# Designing a minibinder against a pRiA4b Orf3-like protein

A tryptophan flanked by glutamates stood out in the loops of this site, offering a broad aromatic face in acidic surroundings. The target was a bacterial plasmid pRiA4b Orf3-like domain-containing protein, and the binder was a helical minibinder of 63 residues. Every structure and binding effect described here was predicted by computation, not measured.

Target: MTAHRPLVLASPIYQLKITLKVLRPLIWRRFQVPGDYTLDRLHRVIQRVMGWTDTHLHEFIVRRRHHGTSSDEWEGPPVVSERSARLCDVAPREKARFVYVYDFGDSWEHDLLVEKIVEPQPGQRYPVCLAGQHACPPEDCGGYPGYSDFVSAISNPKHPEHAEMLEWVGGAFDPWAFDLDGVNRALKRFRQT

Starting binder: KMTVEELERLIREGKEAKREFRRNRGPEVIRRLVSEEFIERMEKFGSLFKFLDFLYFLLRALR

Each trial made substitutions in the incumbent, the best design so far, and was compared with it.

## The His56 loop and Phe104

Trial 1 combined N24T and F49L. Binder Asn24 had no steady target contact, while Phe49, on helix 4, lay against target Thr55, His56 and Asp140. The variant was a keeper, predicted to bind better, and became the incumbent. Thr24 stayed clear of the target, Leu49 touched only His56, and binder Arg22 stopped packing against Asp140. These reduced contacts did not explain the gain.

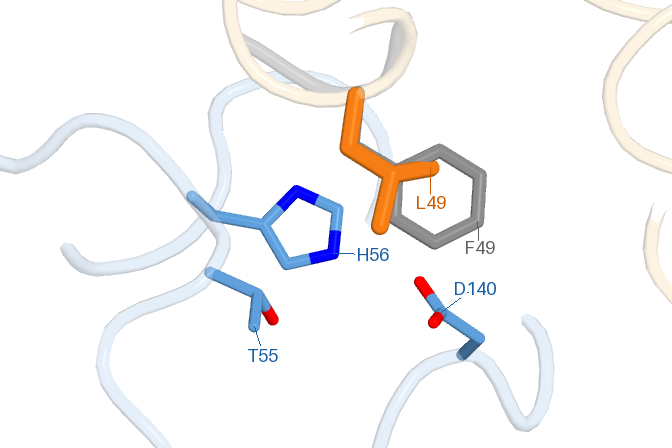
F49L beside target Thr55, His56 and Asp140, with the old side chain gray, the new one orange and target residues blue. Dashes in these pictures mark polar contacts in a single prediction; the text follows the consensus of the predictions, so the two can differ.

Trial 2 made K44A and D53F. Binder Lys44 had no lasting contact, but Asp53 nestled among target His56, Leu57 and Phe104, hydrogen-bonding to the histidine and to the backbone of the other two. The variant was predicted to bind far less strongly than the incumbent. No reliable bound arrangement emerged, plausibly because a phenyl ring could not replace those hydrogen bonds.

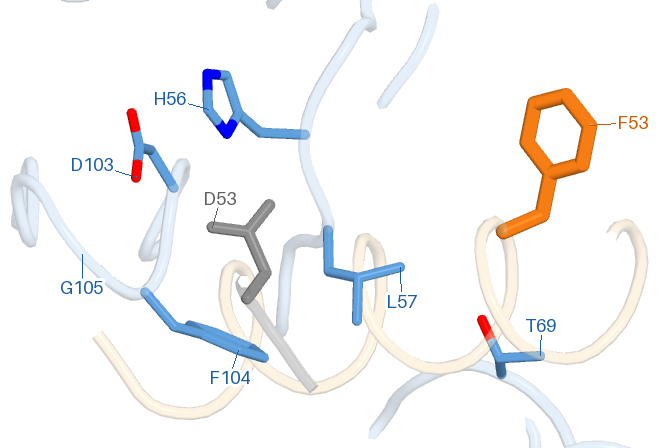
D53F laid onto the earlier design's pose, near target His56, Leu57, Asp103 and Phe104.

Trial 3 introduced D53Q, F57W and R60N. Besides the hydrogen-bonded Asp53, it replaced binder Phe57, which rested on target Trp74, Pro77 and Phe104, and Arg60, which grazed Phe104. The substitutions greatly weakened predicted binding, and the binder could not be placed with confidence. Glutamine would have removed the like charge beside target Asp103, but may have been too long for the aspartate's hydrogen bonds. The bulkier tryptophan could also have interfered.

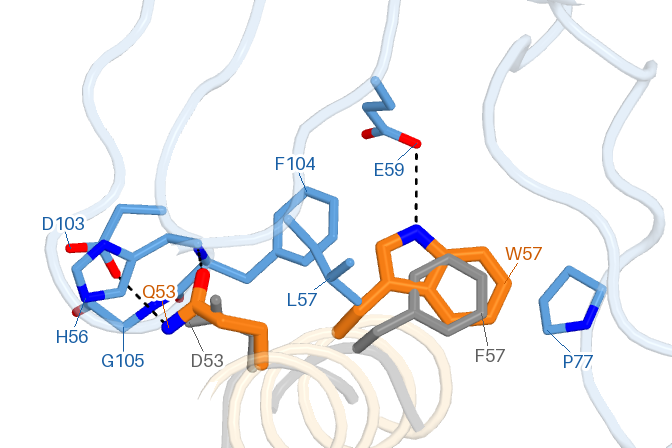
D53Q and F57W with target His56, Leu57, Pro77 and Phe104.

## From Asp140 to the Trp74 loop

Trial 4 tested K18F, F54Y and F57Q. Binder Lys18 formed a salt bridge with target Asp140, Phe54 leaned on Glu75, and Phe57 met Trp74, Pro77 and Phe104. The prediction was no real gain or loss, so the incumbent stayed. Phe18 touched Asp140 without a salt bridge, and both Gln57 and binder Ala61 lost Pro77. Meanwhile Tyr54 packed against Glu73 and Trp74 and hydrogen-bonded to the Glu73 backbone. Binder Lys44 also paired with Glu73, and the Met2 backbone bonded to Glu75, so gains may have offset losses.

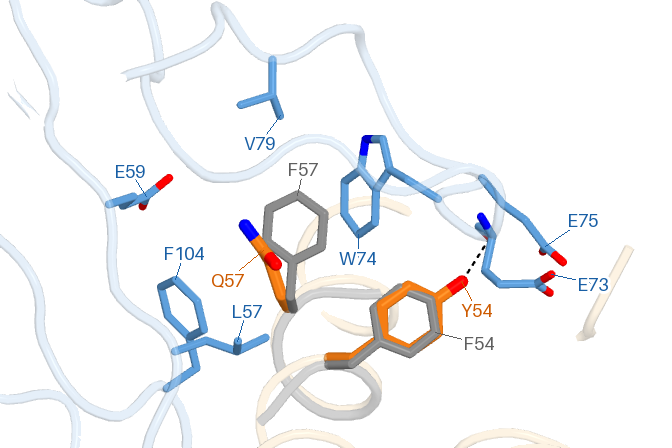
F54Y and F57Q among target Glu73, Trp74, Glu75 and Phe104.

Trial 5 brought together K18N, R22I and D53L. Binder Lys18 paired with target Asp140, Arg22 bonded to that residue's backbone and touched Trp168, and Asp53 held the His56 loop and Phe104. Modelled binding was far weaker than the incumbent's, with no dependable placement. Leucine resembles aspartate in shape but cannot hydrogen-bond through its side chain, suggesting that polarity mattered here, although the bonds to Asp140 were removed too.

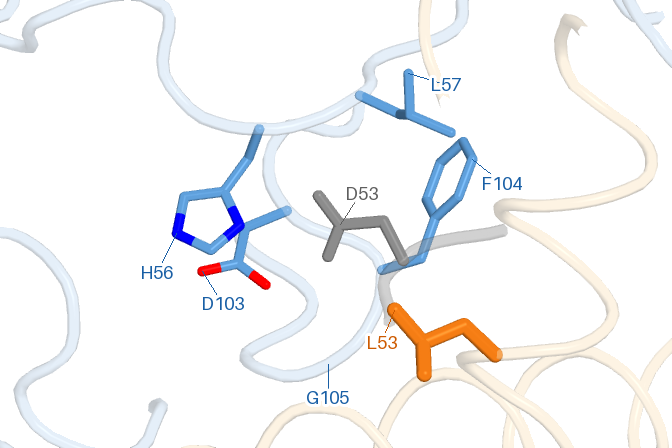
D53L laid onto the earlier design's pose, beside target His56, Leu57 and Phe104.

Trial 6 paired F57Y with R60F. Binder Phe57 sat against target Trp74, Pro77 and Phe104, and Arg60 only brushed Phe104. The substitutions left predicted binding about as it was and were not retained. Tyr57 kept both aromatic neighbours, lost Pro77 and hydrogen-bonded to target Glu59, apparently an even trade. Phe60 merely skimmed Phe104 and Ser107.

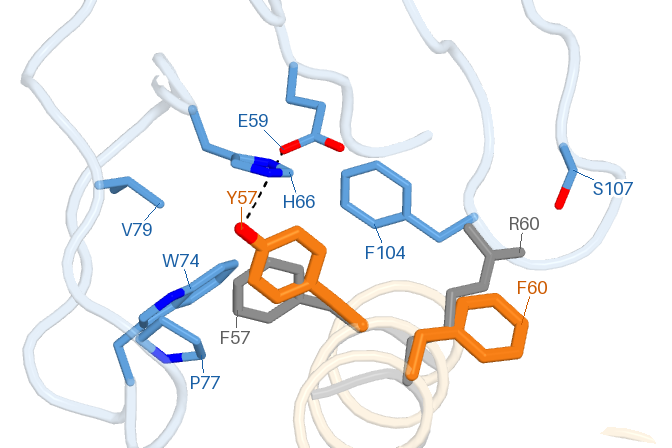
F57Y and R60F near target Glu59, Trp74, Phe104 and Ser107.

Trial 7 made K50N, F57L and L58E. Binder Lys50 lay along target Thr55, His56 and Leu57, Phe57 spanned Trp74, Pro77 and Phe104, and Leu58 lightly touched Glu75 through Pro77. The variant was dropped, as it was predicted to bind worse. Asn50 reached only Leu57, binder Leu57 lost Pro77, and Ala61 moved from Pro77 to Trp74. Glu58 also met Trp74, bringing negative charge to an acidic loop. Repulsion and reduced packing at position 50 were both plausible causes.

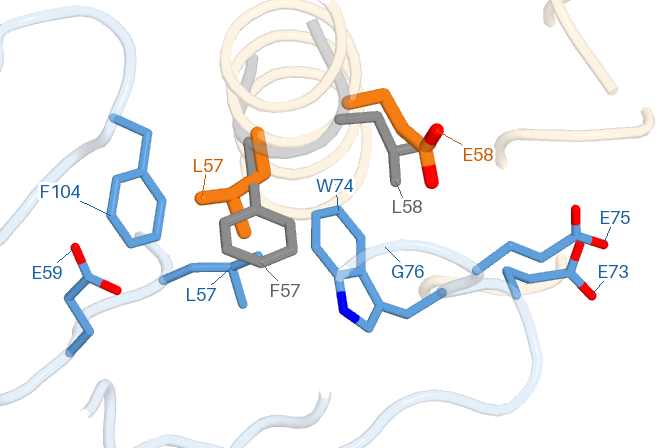
F57L and L58E beside target Trp74, Glu75 and Phe104.

Trial 8 combined G26S and F54Y. Binder Gly26 sat in a loop without steady target contact, and Phe54 rested on target Glu75. The variant was predicted to bind more strongly than the incumbent and replaced it. Tyr54 packed against Trp74 and hydrogen-bonded to the Glu75 backbone, while binder Leu58 settled against Glu75. A ring bearing a hydroxyl seemed suited to this aromatic yet polar loop. Ser26 made no steady contact, but its contribution could not be separated.

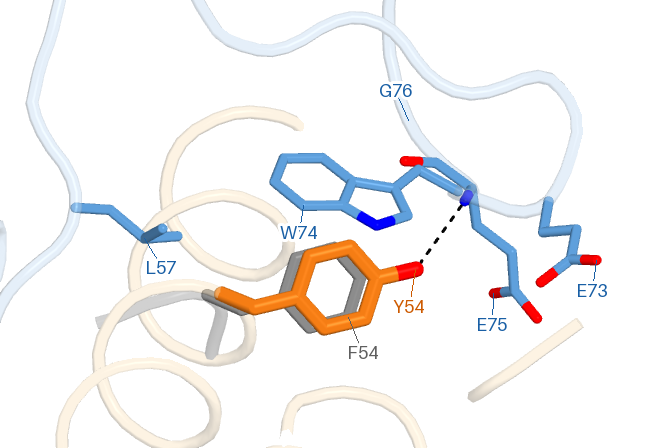
F54Y against target Glu73, Trp74 and Glu75.

Trial 9 tried L49Y, Y54V and Y56M. Binder Leu49 touched target His56, Tyr54 engaged Trp74 and Glu75, and Tyr56 covered Phe104 and Gly105. Together the substitutions sharply weakened computed binding, leaving no trustworthy complex. Valine lacked the reach and hydroxyl of Tyr54, and methionine lacked the flat face of Tyr56, so several supports may have gone at once.

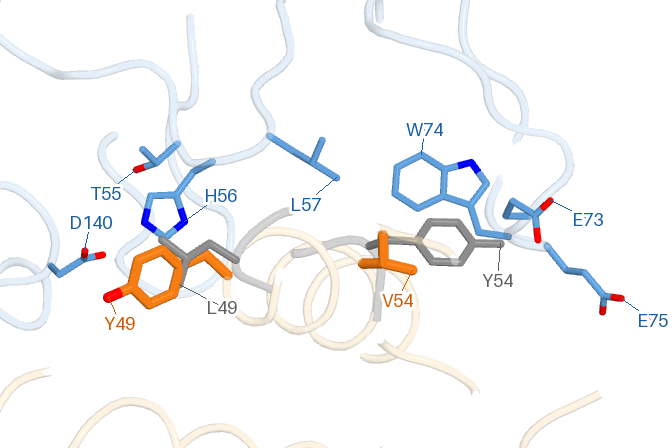
L49Y and Y54V with target His56, Trp74, Glu75 and Asp140.

Trial 10 introduced E40R, L52T and Y54R. Of the old binder residues, only Tyr54 held the target steadily, through Trp74 and the Glu75 backbone. This variant was discarded, with much worse predicted binding. The binder shifted, and Arg54 lay on target Leu57 and Trp74 without the backbone hydrogen bond. Positive charge apparently did not compensate, though Thr52, which like Arg40 stayed off the target, might also have unsettled the binder's fold.

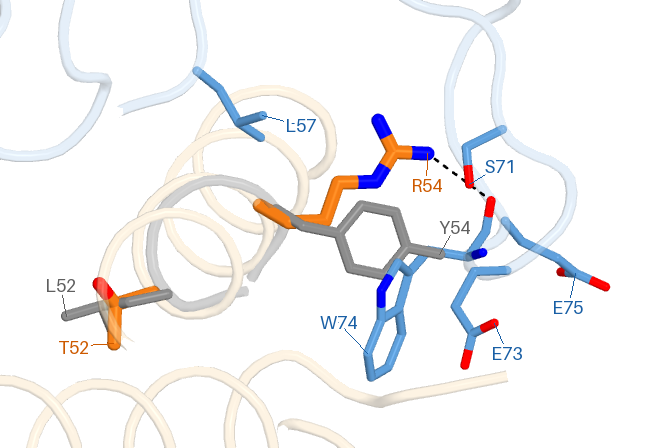
Y54R and L52T, with target Leu57, Trp74 and Glu75.

## Glu59, Thr55 and the rim of the site

Trial 11 tested K1P, K50A and R60K. Binder Lys1 grazed target Glu75, Lys50 ran along Thr55, His56 and Leu57, and Arg60 now formed a salt bridge with Glu59. Predicted binding was weaker than the incumbent's. Pro1 still grazed Glu75, but Ala50 scarcely reached Thr55 and Leu57, and Lys60 lost the salt bridge despite keeping the charge. Side-chain reach probably mattered at one or both of these helix positions.

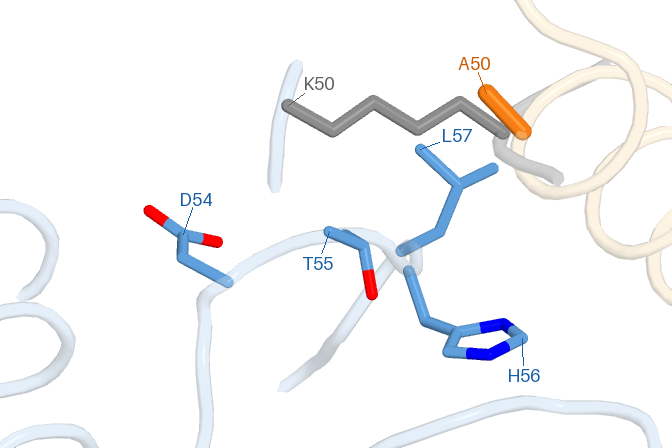
K50A beside target Thr55, His56 and Leu57.

Trial 12 paired F57M with R60Y. Binder Phe57 now lay on target Pro77, Val79 and Phe104, and Arg60 paired with Glu59. The substitutions weakened modelled binding. Met57 retained only Phe104, and Tyr60 exchanged the salt bridge for a hydrogen bond to the Phe104 backbone, which apparently did not repay the losses.

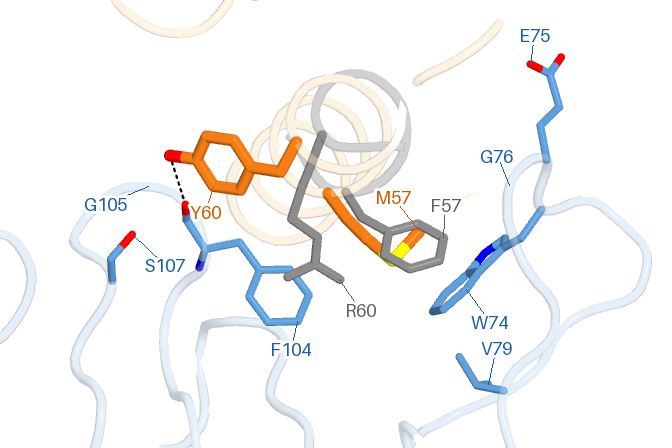
F57M and R60Y near target Trp74, Val79 and Phe104.

Trial 13 made S47L and L49V. Binder Ser47, in the loop before helix 4, brushed target Thr55, and Leu49 rested on His56. The variant was dropped, predicted to bind far worse, and had no convincing bound position. Losing a serine that could cap the helix, or adding a β-branched valine near its start, might have disturbed the helix carrying most of the interface.

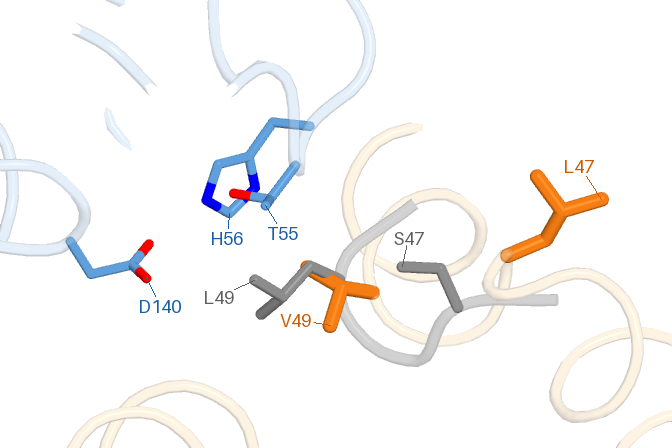
S47L and L49V near target Thr55, His56 and Asp140.

Trial 14 combined F21L, R22L and R25Q. Binder Phe21 and Arg25 had no persistent contacts, whereas Arg22 hydrogen-bonded to the backbone of target Asp140 and touched Trp168. The variant was expected to bind more strongly and became the incumbent. Leu22 simply packed against Asp140, while Leu21 and Gln25 stayed clear. The contacts offered no clear explanation.

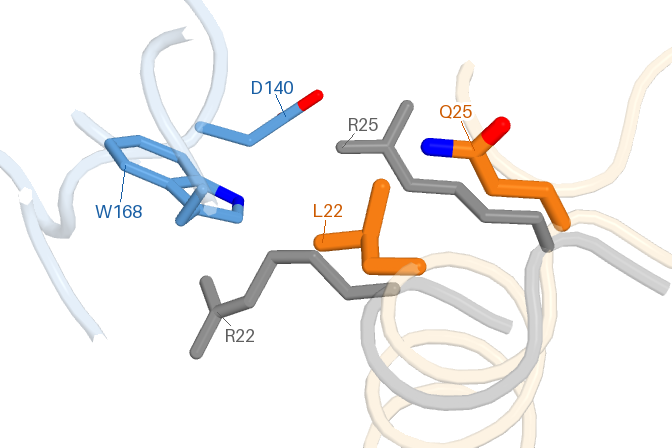
R22L and R25Q, with target Asp140 and Trp168.

Trial 15 introduced L49T and K50R. Binder Leu49 touched target His56, and Lys50 lined Thr55, His56 and Leu57. The substitutions weakened predicted binding. Thr49 kept His56, while Arg50 bonded to the Asp54 backbone and kept Leu57 but left Thr55 and His56. Binder Lys44 gained packing on Glu73, yet Lys18 and Leu22 stopped packing against Asp140, suggesting a less snug fit on that side.

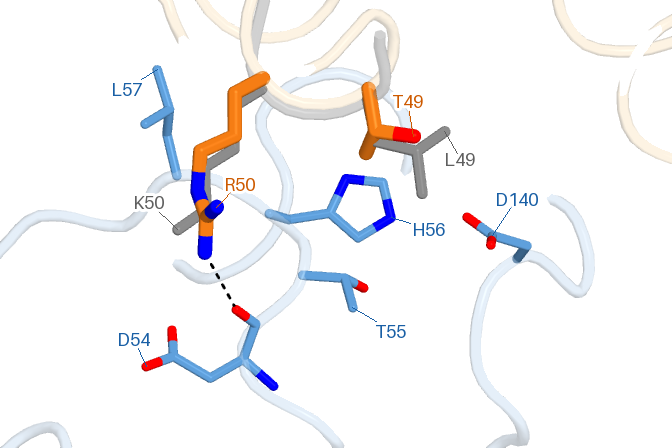
L49T and K50R beside target Asp54, Thr55, His56 and Leu57.

## What this target wants from a binder

The best design came from trial 14 and carried F21L, R22L, N24T, R25Q, G26S, F49L and F54Y. It was predicted to bind far better than the start, with a confidently modelled interface.

Final binder: KMTVEELERLIREGKEAKRELLRTQSPEVIRRLVSEEFIERMEKFGSLLKFLDYLYFLLRALR

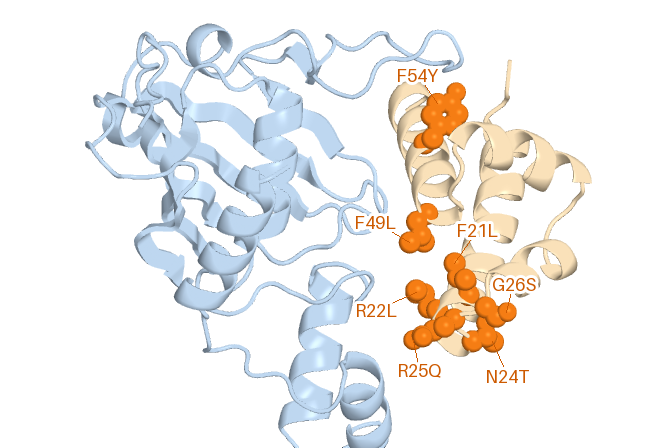
The final complex, with the target pale blue, the binder pale orange and side chains that differ from the start as orange spheres.

Because substitutions always came in groups, single-position preferences remained inferences. The predictions favored an interface carried by helix 4, centred on a short hydrogen-bonding Asp53 against target His56, Leu57 and Phe104. Around it they favored leucine at binder position 49 on His56, a long lysine at 50 along Thr55 to Leu57, tyrosine at 54 on Trp74 and Glu75, and tyrosine at 56 over Phe104. Phe57 suited the hydrophobic patch of Pro77, Val79 and Phe104, although tyrosine and glutamine appeared in variants that broke even. At the rim, binder Lys18, Lys44 and Arg60 paired with target Asp140, Glu73 and Glu59, though none was shown to be essential.

The predictions argued most strongly against replacing Asp53 or exchanging Tyr54 for valine or arginine. They also disfavored variants with short side chains at 50, β-branched ones at 49, leucine or methionine at 57, or an added acid beside the Trp74 loop.